# A minibinder against a bacterial dienelactone hydrolase domain-containing protein

The starting design is a 94-residue minibinder that rests its third and fourth helices against a bacterial dienelactone hydrolase domain-containing protein. All structures and binding effects here are computed rather than measured, and they may be mistaken.

Target: MSTTAIVTFASEAGQAKGHLARPGKGVPGIIVLQEWWGLVPHIRDVTGRFAALGYLALAPDLYHGKSTLEAAEAEHLMKGLDWGRAAKEIAGAVKYLREVEGATRIGVTGFCMGGALTVIAAAQPGVDAYVAFYGFPPAGAAPLEKIMAPGLIFFGEREEYFSVPDAQAFAEAQRKRGCELEVIVYPGAGHAFFNNTRPEAYREDASNYAWRRTLEHFGRHLRLG

Starting design: GLARLKERLLRRAARAYERGDRALAERIAERLERIAARLSEKLARDVRRQLAFVRRLFDRGDYERAQGYVEWLIEIIVNYLRRNPDRLRRERRR

Structure prediction before any mutation:
């Protein structure tokens, strides 16, 4: 049904690349943002899962060809990430899906580092819905008050790397502004509970729940008929 | 050297996974596990965990995704060898 390709697209930071999973044209699109490991098969697998359900799915390669299994190298890559460049590349990916691939509406989702970048991306034009997994940006990273798109943010109860209270405070502020945002904290789960290639972190119950809620959220907001 | 090793591994992976050849797929997995074990105990554990997932994909007939994971593991191992030249010498085909 779907096909995959490495695509090159323009951005304000120059040419960027990504992994595209394509069911066809005239469907909604989803940007899938990587963990600190890079654009690894787990992330490409997530694009394939969305494509099997009829979404155009694009994972931009924010590490420009690099990836790792080693935490020390992942930390080095993440510390070297130019977040401004990343935001421009993500905006380019949104524009590419809409203008070149014909996506009708655009969702953004992402995991860990990509979860934080998902929230940042939602503050930019062209994002119609977002779902962030176990990530939230530091204060001042983007004008989050400008986010109008409906959102969903997942954490595990034992989250230890990102501030759940900061995400909850943001959700309260968004609700006061009339914007839809729900923060879900799943009992017993820790960081990276969705990554089924890492058995030490993976929680099937939390992952299945979050996937169902993600599909409901994107279905409501991206598939308007 | 390293380019030839990578090319050889990728060719064997393509052959194994495009055809669903379990015996060849297992030989490739064992090769990757052996290389990783000589490089680092931690890398060996991580590669083994990833290959367990690959085997589950293979068992379900999802050869395309299984191939993608294996090709990525080949990249990871080649990058590790690139950073460790003494170990590259030991991995060269005689």
């Amino acid at each position: 049904m779907s096909t995959t390709a490495i695509v090159t697209f323009a951005s304000e930071a120059g040419q960027a690349k990504g992994h595209l999973a394509r069911p066809g044209k005239g469907v909604p699109g989803i940007i899938v943002l990587q963990e600190w490991w890079g654009l690894v098969p787990h992330i490409r697998d997530v694009t394939g899962r969305f494509a099997a359900l009829g979404y155009l799915a694009l994972a931009p390669d924010l590490y420009h060809g690099k990836s790792t299994l080693e935490a020390a190298e992942a930390e080095h890559l993440m510390k070297g990430l130019d977040w401004g460049r990343a935001a421009k590349e993500i905006a380019g990916a949104v524009k590419y899906l809409r203008e070149v691939e014909g996506a009708t509406r655009i969702g953004v989702t992402g995991f860990c580092m990509g979860g934080a970048l998902t929230v940042i991306a939602a503050a930019q034009p062209g994002v119609d819905a977002y779902v962030a997994f176990y990530g939230f940006p530091p204060a001042g990273a983007a004008p989050l008050e400008k986010i109008m798109a409906p959102g969903l943010i997942f954490f595990g109860e034992r989250e230890e790397y990102f501030s759940v209270p900061d995400a909850q405070a943001f959700a309260e502020a968004q609700r006061k502004r009339g914007c839809e945002l729900e923060v879900i904290v799943y009992p017993g789960a820790g960081h990276a509970f969705f990554n089924n290639t890492r058995p030490e972190a993976y929680r099937e119950d939390a992952s299945n729940y979050a996937w169902r809620r993600t599909l409901e959220h994107f279905g409501r907001h991206l598939r308007l008929g | 050297g390293l380019a030839r090793l990578k090319e050889r591994l990728l060719r064997r992976a393509a052959r194994a996974y495009e055809r669903g050849d379990r015996a060849l797929a297992e030989r490739i997995a064992e090769r990757l596990e052996r290389i990783a074990a000589r490089l680092s105990e931690k890398l060996a554990r991580d590669v083994r965990r990833q290959l367990a997932f690959v085997r589950r994909l293979f068992d379900r007939g999802d050869y395309e995704r299984a191939q993608g994971y294996v090709e990525w593991l080949i990249e990871i191992i080649v990058n590790y060898l690139r950073r460790n030249p003494d170990r590259l010498r030991r991995e060269r085909r005689r």

From binder helix 3, Asp46 and Gln50 lie against target Leu69, while Arg49, Gln50 and Phe53 meet the target loop running from Asn196 to Glu200. From helix 4, Tyr69 and Trp72 cover target Pro41, and Ile76 and Tyr80 meet target Thr68 and Glu70, respectively. Binder Arg65 and Arg83 add salt bridges.

Every edit is in the binder, and each mutant is built on and compared with the baseline, the best design so far.

## Contacts with the two target loops

Predicted affinity following I76L turns out lower. In helix 4, Ile76 rests against target Thr68, but with leucine the complex cannot be modelled reliably. The two side chains are equally large and hydrophobic, so the fit may depend on isoleucine branching close to the backbone.

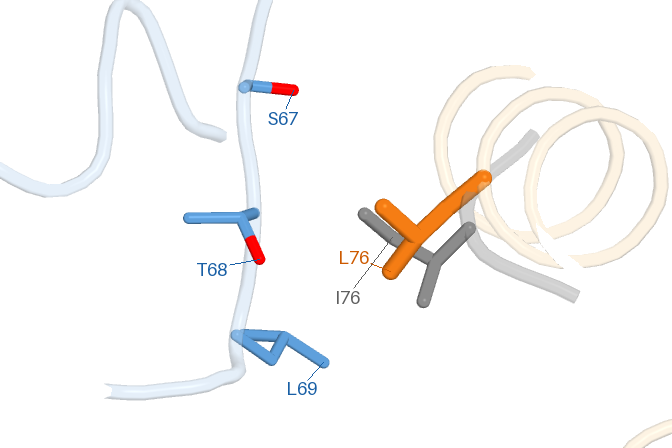
The I76L edit beside target Ser67, Thr68 and Leu69, with the old side chain gray, the new one orange and target residues blue. Here and below, any dashes link polar atoms that lie close in one sampled model; the text follows the consensus of the predictions, so the two can differ.

Relative to the baseline, S40H with R49M makes the predicted interaction stronger, and both edits are kept. Binder position 40, in a loop, has no lasting target contact before or after. In helix 3, Met49 gives up arginine's salt bridge to target Glu200 and lies along Arg198, Pro199 and Glu200. The bridge seems dispensable, though neither edit can be credited alone.

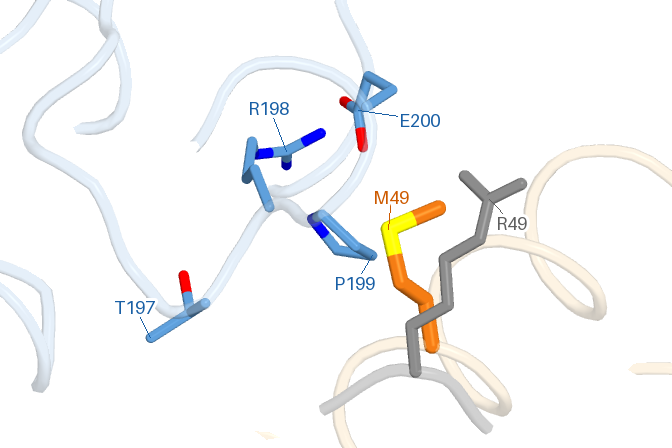
R49M beside target Thr197, Arg198, Pro199 and Glu200.

With D46M and Y69R, the complex is expected to form far less readily, and its arrangement becomes uncertain. In the baseline, Asp46 touches target Leu69, while binder Tyr69 sits against target Pro41 and Thr197 and hydrogen-bonds to Asp45. Arginine could pair with that aspartate but lacks a ring to cover the proline. Methionine may also contribute to the loss.

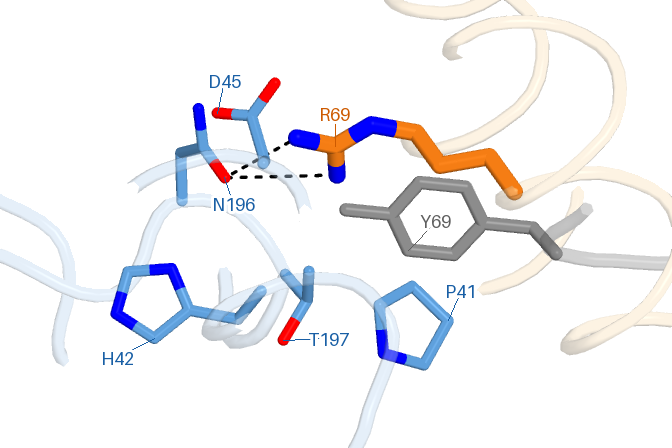
Y69R among target Pro41, His42, Asp45, Asn196 and Thr197.

D46I and G68F, placed in the baseline, shift predicted binding very unfavorably, leaving no trustworthy model of the complex. Gly68, in binder helix 4, only grazes target Pro41 and Arg44, and there may be no room for a phenyl ring. A branched isoleucine beside target Leu69 could also be responsible.

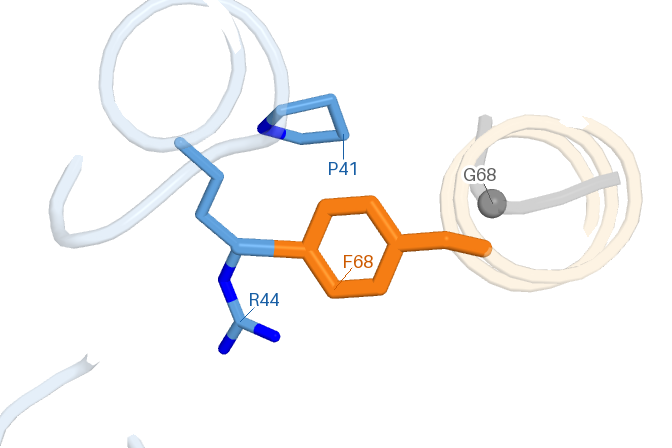
G68F beside target Pro41 and Arg44.

After M49F and F53M, the binder is predicted to show a large loss in affinity, with no well-defined docking position. These helix 3 edits move an aromatic ring by one turn. Phe53 fits against target Asn196 and Thr197, where flexible methionine may be a poor substitute, while a rigid ring at position 49 may not follow the loop around target Pro199.

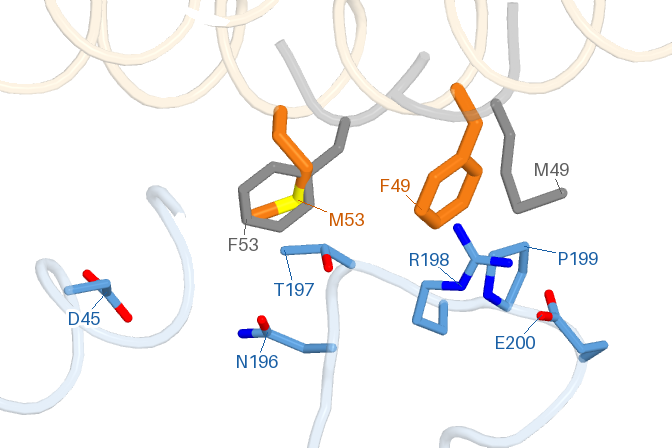
M49F and F53M beside target Asp45 and the loop from Asn196 to Glu200.

Computed affinity following V47A and F53Y turns out much lower, and the binder's placement is unresolved. Val47, in helix 3, only brushes target Leu69, although shortening it could loosen the binder's own core. Tyrosine keeps the ring at position 53 but adds a hydroxyl, which may not fit near target Asn196 and Thr197.

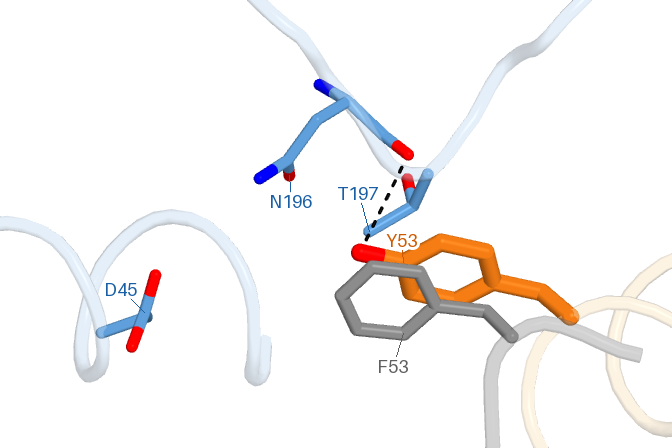
F53Y beside target Asp45, Asn196 and Thr197.

## Around target Leu69 and Thr197

D46A with W72F makes the modelled interaction neither appreciably stronger nor weaker, so the baseline stands. Ala46 still touches target Leu69. In helix 4, Phe72 keeps tryptophan's contacts with target Val40, Pro41 and Leu69 but loses the hydrogen bond to Ser67. A smaller ring appears workable, though a gain from one edit could hide a cost from the other.

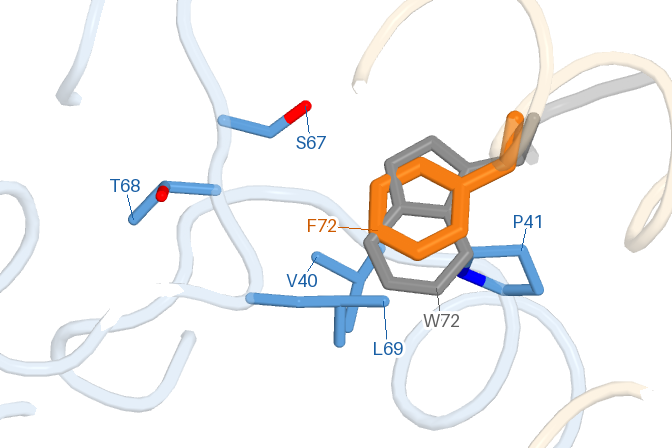
W72F among target Val40, Pro41, Ser67, Thr68 and Leu69.

Upon D46N, the complex is predicted to form more readily, and this mutant becomes the baseline. Asn46 stays against target Leu69 and adds a hydrogen bond to its backbone. The amide can donate a hydrogen bond where aspartate cannot, and it removes a negative charge near target Glu70. Either effect could help.

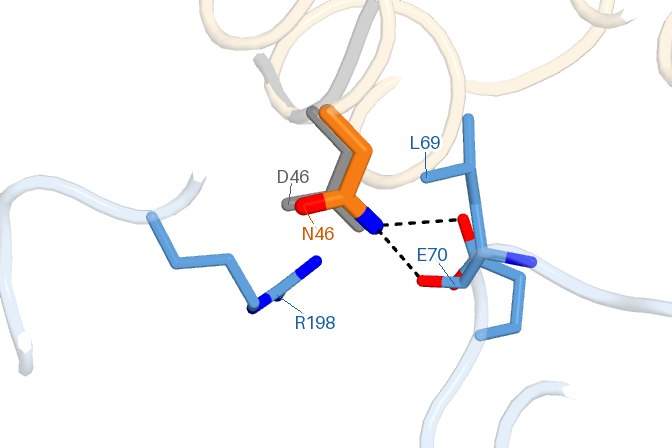
D46N beside target Leu69, Glu70 and Arg198.

F53Y and R65I together shift computed binding sharply for the worse, and no convincing complex emerges. Isoleucine cannot make the salt bridge from Arg65, in helix 4, to target Asp45. Tyr53 has now appeared in two large losses, which casts suspicion on its hydroxyl, but each time another edit accompanies it.

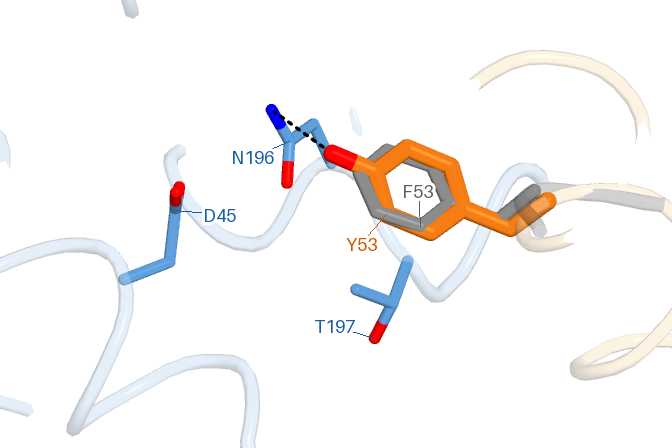
F53Y near target Asp45, Asn196 and Thr197.

After N46G, the binder shows a predicted gain in affinity, and glycine is carried forward. The hydrogen bond to the backbone of target Leu69 disappears, and only a faint contact remains, so the contacts do not explain the gain. Across the variants at position 46, little bulk and no charge may matter more than that bond.

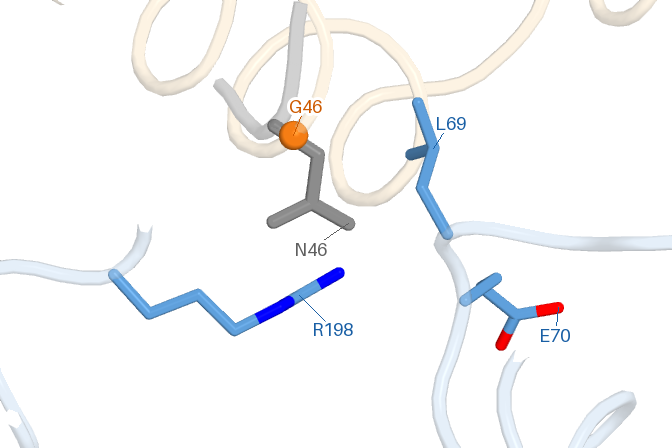
N46G beside target Leu69, Glu70 and Arg198.

## The face of helix 4

Predicted affinity following Y69F and I76L turns out far lower, with the binding geometry left in doubt. Binder Tyr69 hydrogen-bonds to target Asp45 and, in this baseline, to the backbone of target His42. Phenylalanine lacks the hydroxyl for such bonds. That plausibly adds to the loss, but I76L is already unfavorable alone in the starting design.

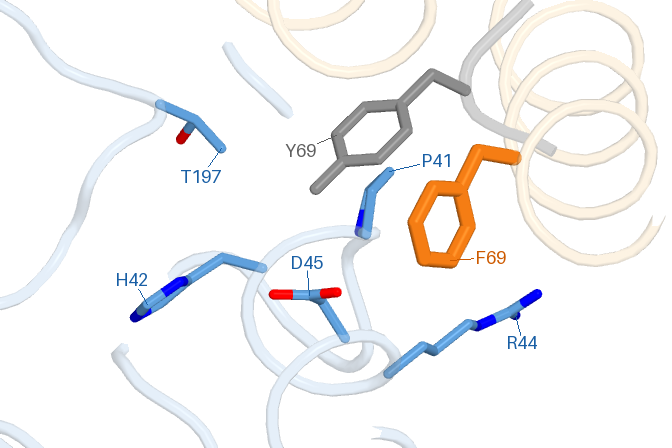
Y69F among target Pro41, His42, Arg44, Asp45 and Thr197.

Relative to the baseline, W72M makes the predicted interaction much weaker, and the binder has no reliable placement. Trp72 spans target Val40, Pro41 and Leu69 and hydrogen-bonds to Ser67. Since the mutant carrying Phe72 holds its ground without that bond, the likelier problem is the loss of a broad, flat ring.

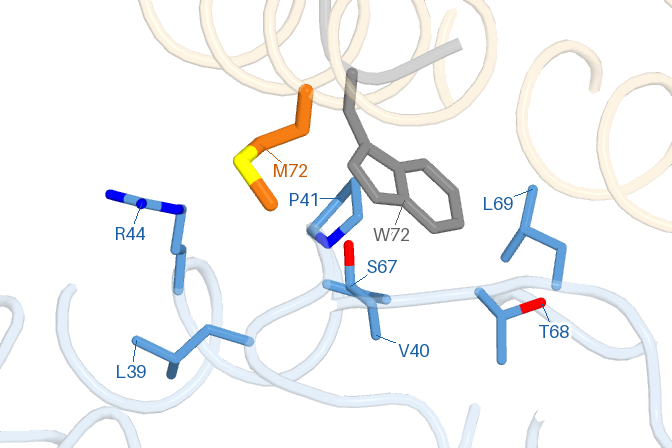
W72M among target Val40, Pro41, Ser67, Thr68 and Leu69.

With I76N, the complex is expected to form much less readily, and its structure cannot be pinned down. Asparagine puts a polar amide where isoleucine offers a hydrocarbon surface to target Thr68. Together with the leucine result, this suggests that both shape and hydrophobicity count.

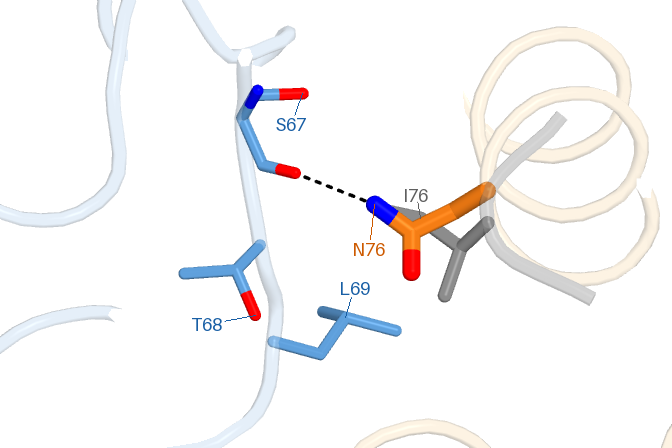
I76N beside target Ser67, Thr68 and Leu69.

R65L and I76G, placed in the baseline, shift predicted binding strongly in the unfavorable direction, again without a dependable model. Leucine forfeits the salt bridge to target Asp45, while glycine removes the side chain facing target Thr68 and may destabilize helix 4. Either edit could account for the result.

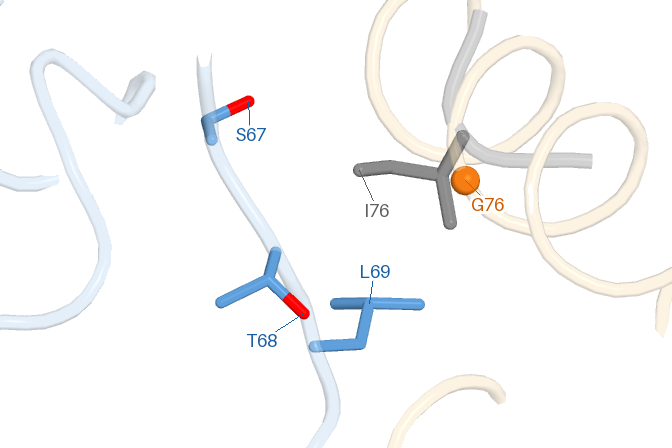
I76G beside target Ser67, Thr68 and Leu69.

## The edges of the interface

After K42E and M49N, the binder shows a computed gain in affinity, and both edits join the baseline. Early in helix 3, Lys42 hardly reaches target Glu70, whereas Glu42 lies against it and hydrogen-bonds to the backbone of target Ala71. Charge alone would argue against this pairing, but the start of a helix, where Ala71 sits, often welcomes an acidic side chain.

Binder Asn49 keeps the contact with target Pro199 and loses the one with Arg198. Elsewhere, binder Leu43 now meets target Leu69, binder Arg83 forms a salt bridge to target Glu70 that the preceding baseline lacks, and binder Tyr69 loses its bond to target His42. The binder may have settled a little differently, and the gain belongs to the pair of edits.

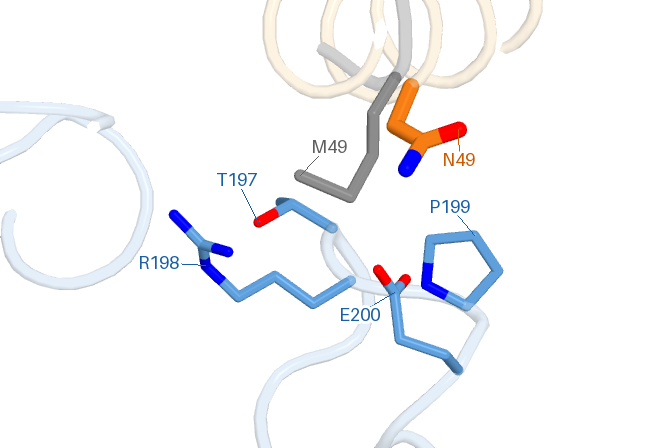
M49N beside target Thr197, Arg198, Pro199 and Glu200.

Predicted affinity following L73I turns out essentially unchanged, and the baseline stays. Leu73, in helix 4, only skims target Leu69, and isoleucine makes no persistent contact. Binder Tyr69 regains its bond to the backbone of target His42 without evident benefit. This peripheral position seems to tolerate a change in branching.

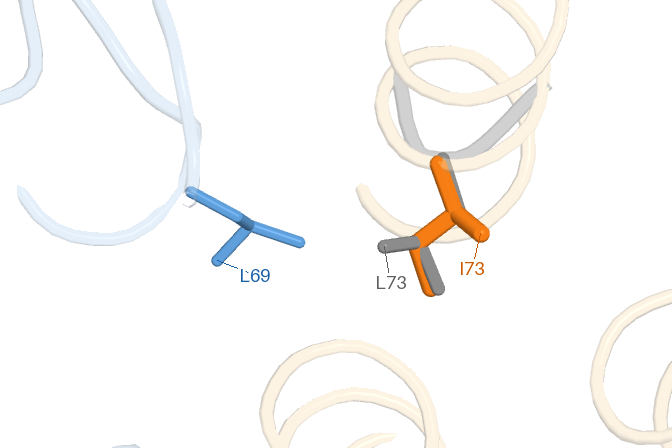
L73I beside target Leu69.

## What the target asks of a binder

The best design carries S40H, K42E, D46G and R49N relative to the start. It is predicted to bind far better, and its interface is modelled with confidence.

Final design: GLARLKERLLRRAARAYERGDRALAERIAERLERIAARLHEELARGVRNQLAFVRRLFDRGDYERAQGYVEWLIEIIVNYLRRNPDRLRRERRR

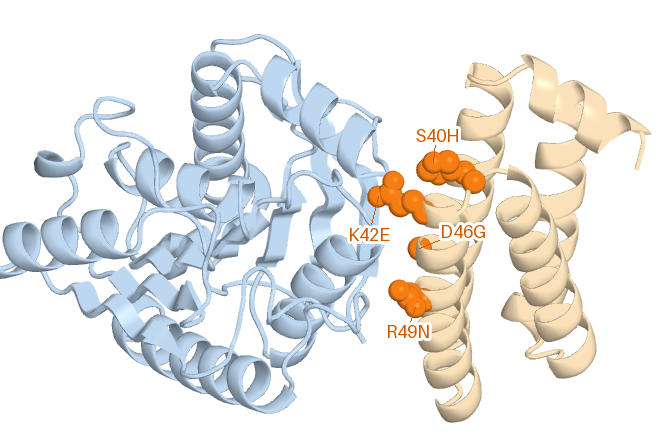
The whole final complex, with the target pale blue, the binder pale orange and side chains that differ from the start as orange spheres.

The predictions favor keeping the hydrophobic center of helix 4, with an aromatic ring at binder position 72 over target Val40, Pro41 and Leu69, and isoleucine at 76 against target Thr68. They also support retaining binder Phe53 by target Asn196 and Thr197, and binder Tyr69 and Arg65 as partners for target Asp45, although these three change only in paired edits. Binder Gln50, Tyr80 and Arg83 supply further contacts whose importance is untested.

The favored changes lie mainly in helix 3: a small, uncharged residue at 46, ideally glycine, and Glu42 reaching the backbone of target Ala71 in combination with Asn49 by target Pro199. The predictions argue most directly against methionine at 72 and leucine or asparagine at 76. More tentatively, they discourage bulky side chains at 46 or 68, phenylalanine at 49 and tyrosine at 53.